The target is a cell division protein from Bacteroidota, possibly a single domain of it. Its site joins helices and loops, with a hydrophobic patch around two phenylalanines and basic side chains nearby. The binder is a 63-residue minibinder that presents two helices and their connecting loop. All structures and changes in binding described here are computed, not measured.

Target sequence: MPKIVLHTKVNAPLEVVFDLARSIDLHQDSLQHTKEKAIAGRTTGLVEEGETVTWEAVHFGIKQQLTSLITDVRPHQFFADELVSGAFKHFRHEHHFSSQEDGSTLMKDIFDYDSPLGWLGHLADFLFLEKYMTRLLEQRNHFLKQTAEDGSWKELPGM

Starting binder sequence: MTREEIERARAEADRLQEEIFDERDRYGARDLAEVDPRAARRVERKSARIRRLLRRIQAALRQ

Backbone model:
């Protein structure tokens, strides 16, 4: 099954990048084109260990829901979210953070998933889906980078 | 569908996916329907086409 790995250099302090990655509001703002919305669980602010979020989004004109659990939070270093229910048989998204010598932050995302369920499972061309998911994660990370670097993160709830 | 037709349909779906992301990259995270309604309509038509292509491929592979 696909494993997507992304590296993003963000010219902002570690603490800001870590908090932005946990922000419900940033995530929704980063993927507005999918109508991404937290509809249950924590629906605003910064996610904490043990919390769930139910996401609703439109992909290729089809509404999908997914509930994830925030696991294994290590402040300013790492956190993960794992599938509770939704469009996949399994997924785990790891978020890794480290400071760079120039004061920037290196953010690493590891997204590992298995067998989509529902209509996505019936239409799964693994290369097509992997490319799509990679592009969505890239869009989210680019938005995070811009928000961190231009100072607009200060306006987000919980920041 | 022949094997060749399936491969062409997959290639078309991939191409349409790239075109959708290219449209969205111009506006970052923003909702296309709000900032460029014509682009939003193009994206919707391409999404519908992708769905049809994938359904045809799925049906063919089940046989």
């Amino acid at each position: 099954m696909p494993k997507i790995v992304l590296h993003t250099k963000v010219n902002a302090p570690l603490e800001v990048v870590f908090d932005l990655a946990r922000s419900i509001d940033l995530h929704q703002d980063s993927l507005q084109h999918t109508k991404e919305k937290a509809i249950a669980g924590r629906t605003t602010g910064l996610v904490e260990e043990g919390e769930t979020v139910t996401w609703e989004a439109v992909h290729f004109g089809i509404k999908q829901q997914l509930t994830s659990l925030i696991t294994d939070v290590r402040p300013h270093q790492f956190f993960a979210d794992e599938l509770v229910s939704g469009a996949f048989k399994h997924f785990r998204h790891e978020h890794h953070f480290s400071s760079q010598e120039d004061g920037s932050t290196l953010m690493k995302d590891i997204f590992d998933y298995d067998s989509p369920l529902g209509w996505l499972g019936h239409l799964a061309d693994f290369l097509f889906l992997e490319k799509y998911m990679t592009r969505l994660l890239e869009q989210r990370n680019h938005f995070l980078k811009q928000t961190a670097e231009d100072g607009s993160w200060k306006e987000l709830p919980g920041m | 569908m022949t094997r060749e037709e399936i491969e062409r349909a997959r290639a078309e779906a991939d191409r349409l996916q790239e075109e959708i992301f290219d449209e969205r990259d111009r506006y970052g995270a923003r909702d296309l329907a709000e900032v460029d309604p014509r682009a939003a309509r193009r994206v919707e038509r391409k999404s519908a086409r992708i769905r049809r292509l994938l359904r045809r491929i799925q049906a063919a592979l089940r046989q």

In the starting design, which is the first lead, the binder's first helix runs along target F128, K131, Y132 and R135. Its loop lies by target Q32 and K35, and its second helix covers target F60, L123 and F128. Below, target residues are labelled as such, and all others belong to the binder.

In the variant with R to H at position 10 and A to N at position 29, predicted recognition of the target is about equal to that of the current lead. On the first helix, H10 trades a salt bridge with target D125 for a hydrogen bond to the backbone of target A124. In the loop, N29 bonds to the backbone of target D29, replacing contacts with target Q32 and F143. The exchanges may roughly cancel, and neither mutation is kept.

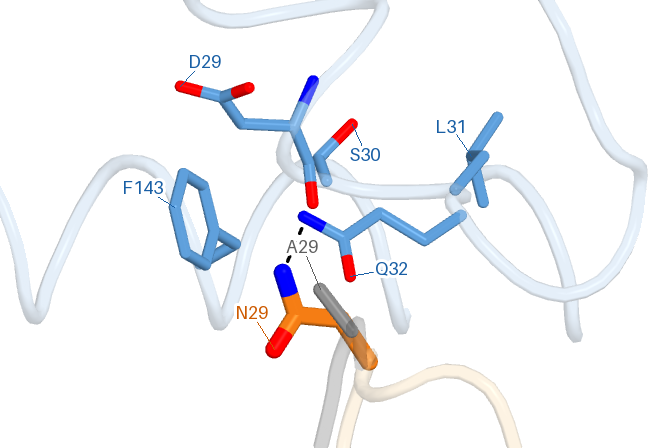
A to N at position 29 near target D29, S30, Q32 and F143, with the old side chain gray, the new one orange and target residues blue. These views use one predicted model apiece and draw its polar contacts as dashes; the text follows the consensus of the predictions, so the two can differ.

Swapping A to G at position 29 alone is predicted to leave the binder about as good as the current lead. Without its methyl group, the residue leaves target S30 and F143, and its backbone hydrogen bond moves from target Q32 to H33. The small side chain appears dispensable, but the lead is unchanged.

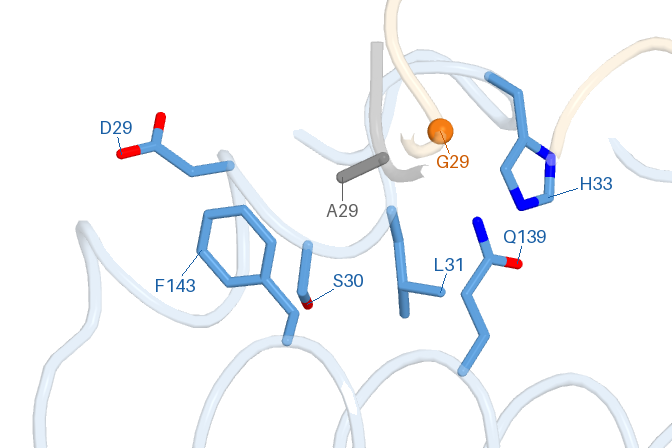
A to G at position 29, with target S30, H33 and F143.

The variant with D to Y at position 31 and R to W at position 55 is thought to be less able to bind. Loop residue D31 forms a salt bridge with target K35, which neutral tyrosine cannot replace, while R55 on the second helix has no lasting contact to lose. The variant cannot be placed reliably on the target, so the cause is uncertain.

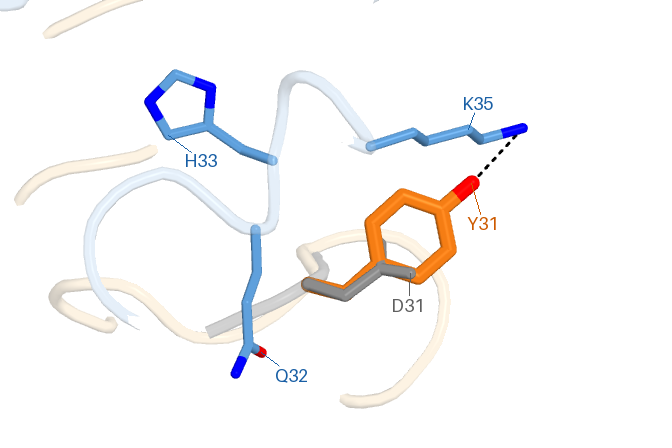
D to Y at position 31, with target Q32, H33 and K35.

Predicted affinity after D to M at position 14 and D to W at position 31 stands below that of the current lead. D14, on the first helix, only grazes target F128, whereas D31 pairs with target K35. Removing two acids near a basic surface may be costly, though no dependable model of the complex confirms this.

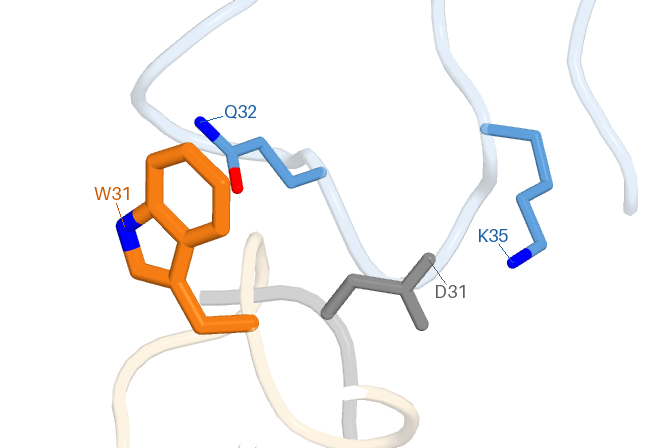
D to W at position 31, overlaid on the earlier design's pose, with target Q32 and K35.

The variant with E to P at position 18 and L to Q at position 54 has been compared with the current lead, and its computed binding is worse. E18 forms salt bridges with target K131 and R135, and L54 rests against target L123 and F128. Proline tends to disrupt a helix, and glutamine brings a polar amide to a hydrophobic patch. Either could be responsible, and the new contacts are unresolved.

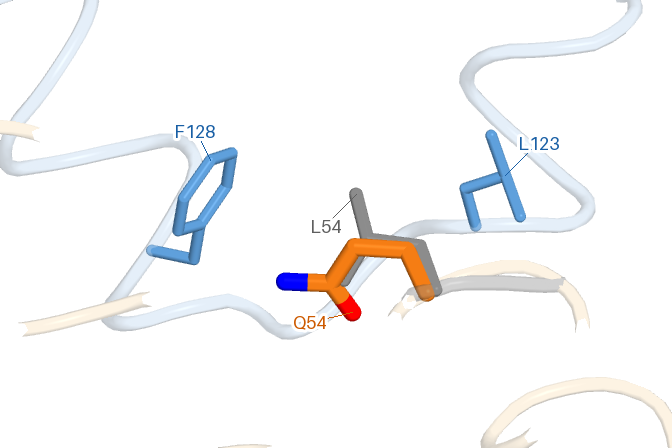
L to Q at position 54, overlaid on the earlier design's pose, with target L123 and F128.

For F to Q at position 21 with I to V at position 50, we would expect weaker binding than the current lead's. The F21 ring spans target Y132, R135, L136 and Q139 from the first helix, and I50 meets target F60 and F128 from the second. Both mutations remove nonpolar surface, a plausible cause, although the variant's placement is uncertain.

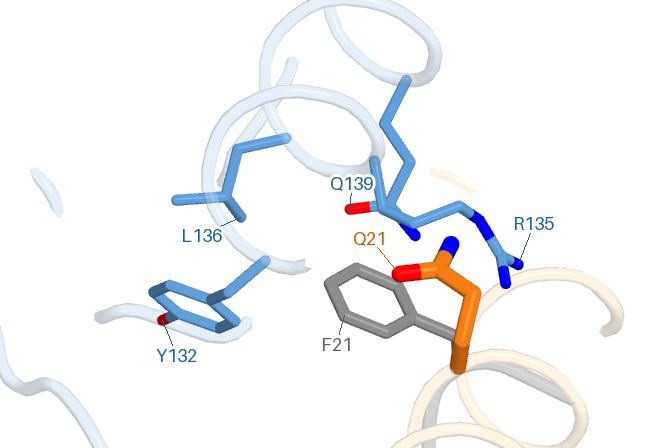
F to Q at position 21, overlaid on the earlier design's pose, with target Y132, R135, L136 and Q139.

With R to L at position 30 and I to M at position 50, predicted recognition is poorer than in the current lead. Loop residue R30 only brushes target Q32 and H33. Methionine keeps position 50 hydrophobic but is more flexible than isoleucine and may fit less well against target F60 and F128. No trustworthy binding mode emerges to test this idea.

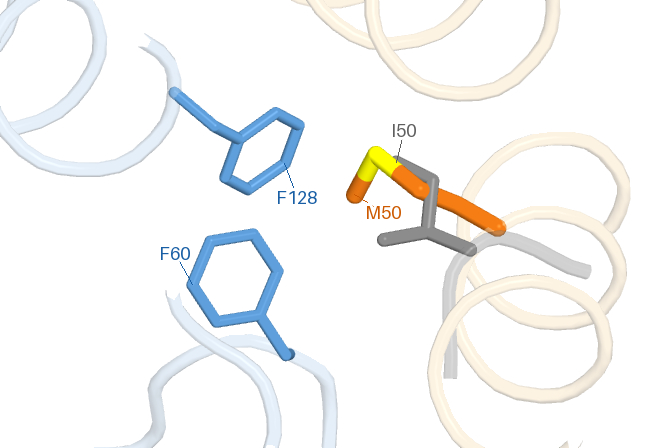
I to M at position 50, with target F60 and F128.

Swapping R to K at position 10 is predicted to make a much stronger binder. The charge is unchanged, but the salt bridge with target D125 fades to a glancing contact. Further along the helix, Q17 gains a hydrogen bond to the backbone of target F128, and I20 reaches target F60. The helix may settle more closely, though the local contacts do not explain so large a gain. This variant becomes the current lead.

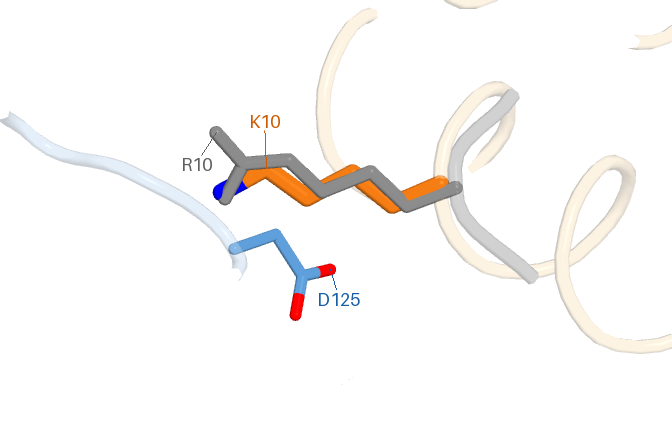
R to K at position 10, with target D125.

The variant with Q to K at position 17 and Q to A at position 58 is thought to be far less able to bind. Q17 hydrogen-bonds to the backbone of target F128 and Y132, and Q58, late in the second helix, to that of target G121. Both amides are removed, and lysine adds positive charge near target K131. These are possible causes only, since the complex is not modelled with confidence.

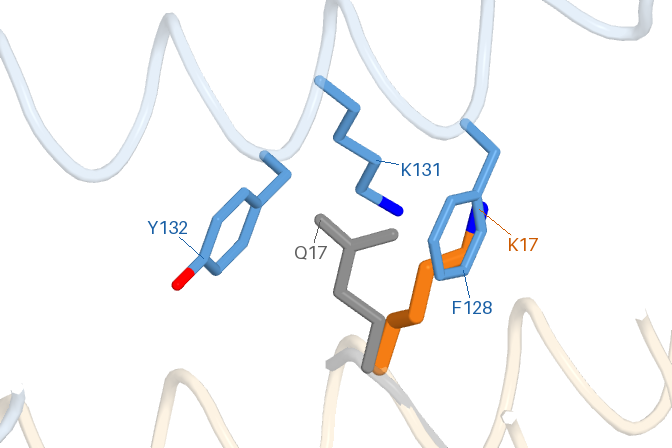
Q to K at position 17, overlaid on the earlier design's pose, with target F128, K131 and Y132.

Predicted affinity after R to W at position 24 and A to G at position 29 stands far above that of the current lead. On the first helix, R24 contacts only target H33. W24 gives up the hydrogen bond there but lays its broad ring against target H33, T34 and Y132, while G29 bonds to target H33 through its backbone. Glycine alone made little difference earlier, which points to tryptophan, although the two may cooperate. Both mutations are carried forward.

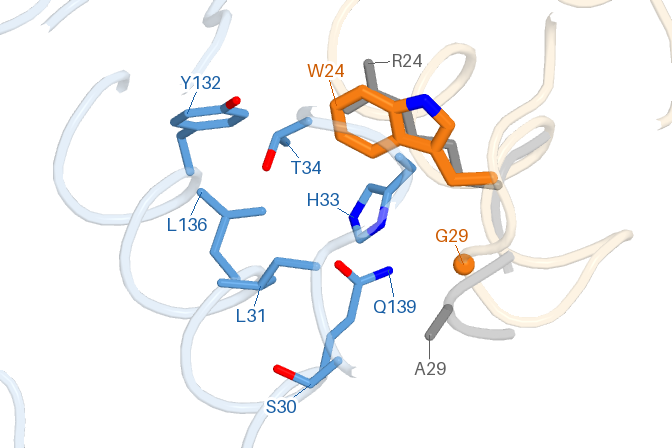
R to W at position 24 and A to G at position 29, with target S30, H33, T34 and Y132.

Set against the current lead, D to E at position 25 with I to Q at position 50 gives far worse computed binding. D25, on the first helix, pairs with target R135 and hydrogen-bonds to target Q139, and a longer acid may miss that geometry. Q50 would put a polar group against target F60 and F128. The model is too uncertain to separate these effects.

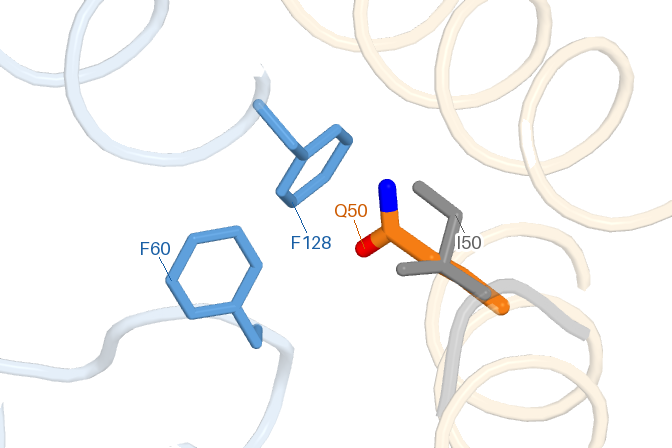
I to Q at position 50, with target F60 and F128.

For W to L at position 24, we would expect weaker binding than the current lead's. Leucine still touches target H33 but no longer reaches target T34 or Y132. Hydrogen bonds from D25 to target Q139 and from G29 to target H33 are also lost. This single mutation suggests that the breadth of the indole matters, beyond hydrophobicity alone.

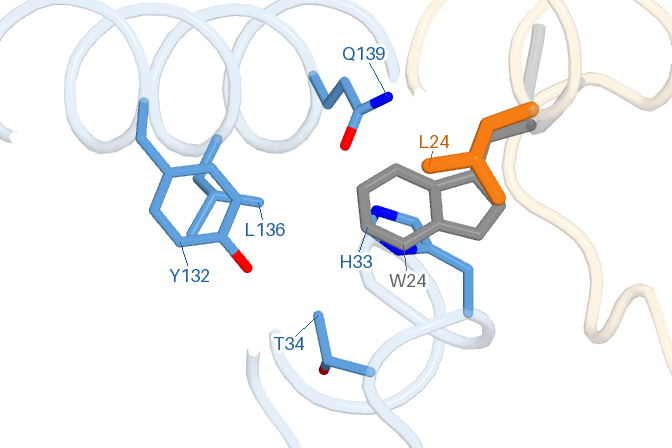
W to L at position 24, with target H33, T34 and Y132.

In the variant with Q to L at position 17 and F to E at position 21, predicted recognition is poorer than in the current lead. L17 touches target F60, F128, K131 and Y132 but cannot make glutamine's hydrogen bonds to the target backbone. E21 retains only target R135 from the surface that phenylalanine covers. The added nonpolar contact at 17 seemingly does not offset these losses.

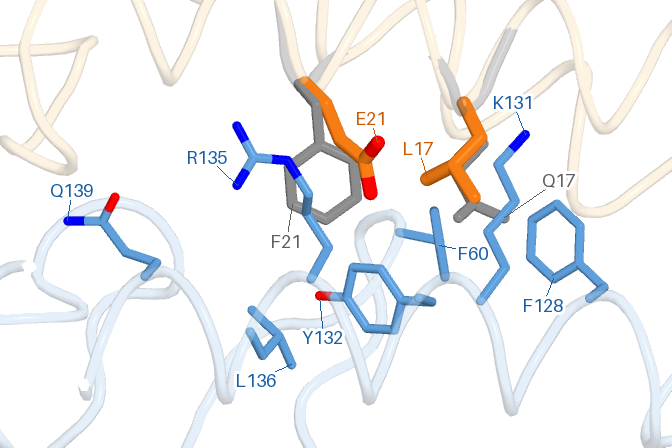
Q to L at position 17 and F to E at position 21, with target F128, Y132, R135 and L136.

Swapping D to Y at position 31 and L to T at position 61 is predicted to leave a weaker binder. Y31 lies against target K35 and hydrogen-bonds to it, but the salt bridge is gone. Near the binder's C terminus, T61 loses a faint contact with target D125. The lost charge pair fits the earlier variants at 31, though each includes another mutation.

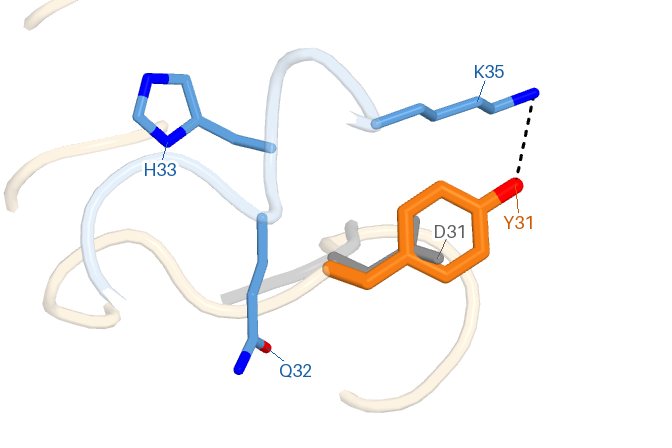
D to Y at position 31, with target Q32, H33 and K35.

The variant with L to V at position 54 is thought to be far less able to bind. L54 sits among target L123, F126 and F128, whereas the shorter valine keeps only target F126 and picks up target W119. On the other helix, Q17 loses its hydrogen bonds to the target backbone and F21 leaves target L136. Despite new polar contacts elsewhere, underfilling this patch appears to shift the whole binder unfavorably.

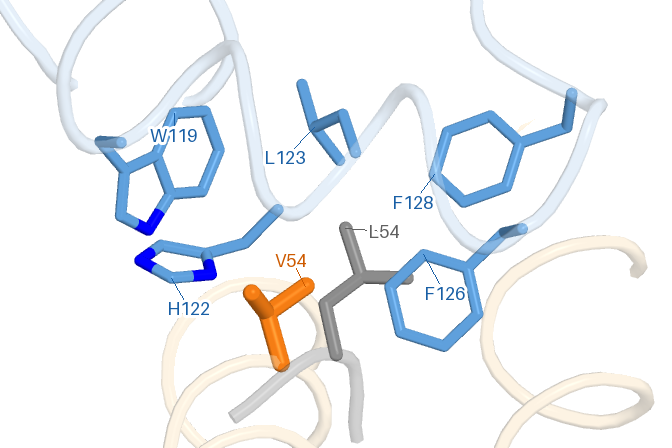
L to V at position 54, with target W119, L123, F126 and F128.

Predicted affinity after E to D at position 18 and A to D at position 33 stands above that of the current lead. In that lead, neither E18 nor A33 holds a persistent contact. D18 forms salt bridges with target K131 and R135, and D33 joins D31 in the loop at target K35, although D25 loses its salt bridge with target R135. Better charge pairing probably explains the gain, which cannot be assigned to either mutation. Both are kept.

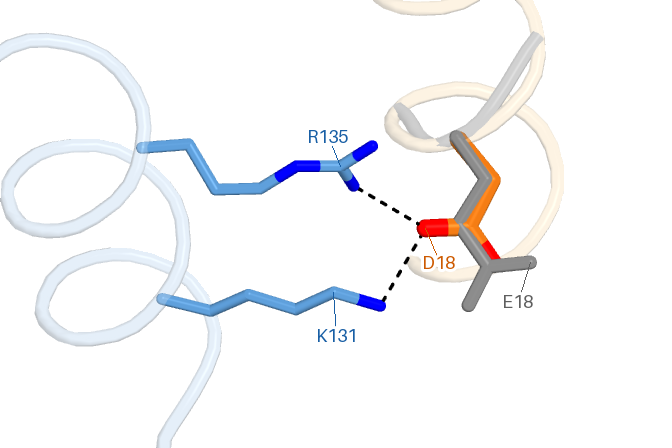
E to D at position 18, with target K131 and R135.

Compared with the current lead, A to P at position 13 with L to V at position 61 gives worse computed binding. P13 touches target F128 as alanine does, and neither residue at 61 engages the target steadily. Elsewhere, Q58 loses a hydrogen bond to target H122, and D31 sits less closely against target K35. Proline may strain the first helix, but the contacts at the mutated positions do not explain the result.

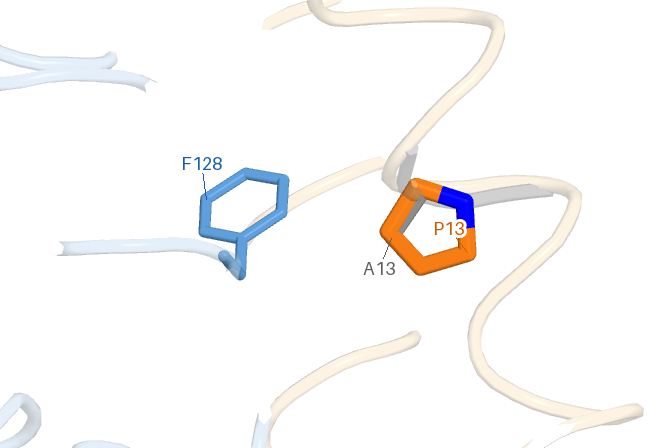
A to P at position 13, with target F128.

The best design overall carries K10, D18, W24, G29 and D33, and is predicted to bind far better than the starting design, with a confidently modelled interface.

Final binder sequence: MTREEIERAKAEADRLQDEIFDEWDRYGGRDLDEVDPRAARRVERKSARIRRLLRRIQAALRQ

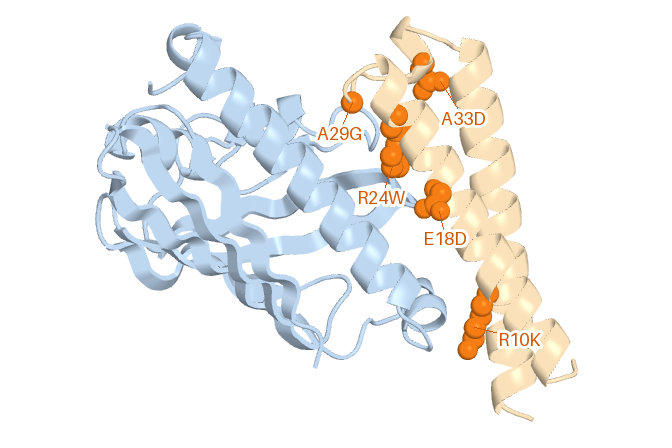
The final complex, with the target pale blue, the binder pale orange and side chains that differ from the start as orange spheres.

For this target, the predictions favor a hydrophobic center built from both helices: L54 against target L123 and F126, I50 against target F60 and F128, F21 across target Y132 and L136, and W24 over target H33, T34 and Y132. They also favor an amide at 17 that bonds to the target backbone, and lysine over arginine at 10. At the rim, they favor aspartates at 14 and 18 facing target K131, with D18 also reaching target R135, and at 31 and 33 facing target K35. Position 29 needs no side chain.

The clearest changes to avoid are smaller side chains at 24 and 54, each tested alone. On the weaker evidence of paired mutations, the predictions also disfavor polar residues at 21, replacing Q17 or I50, aromatic residues at 31, and proline in the first helix.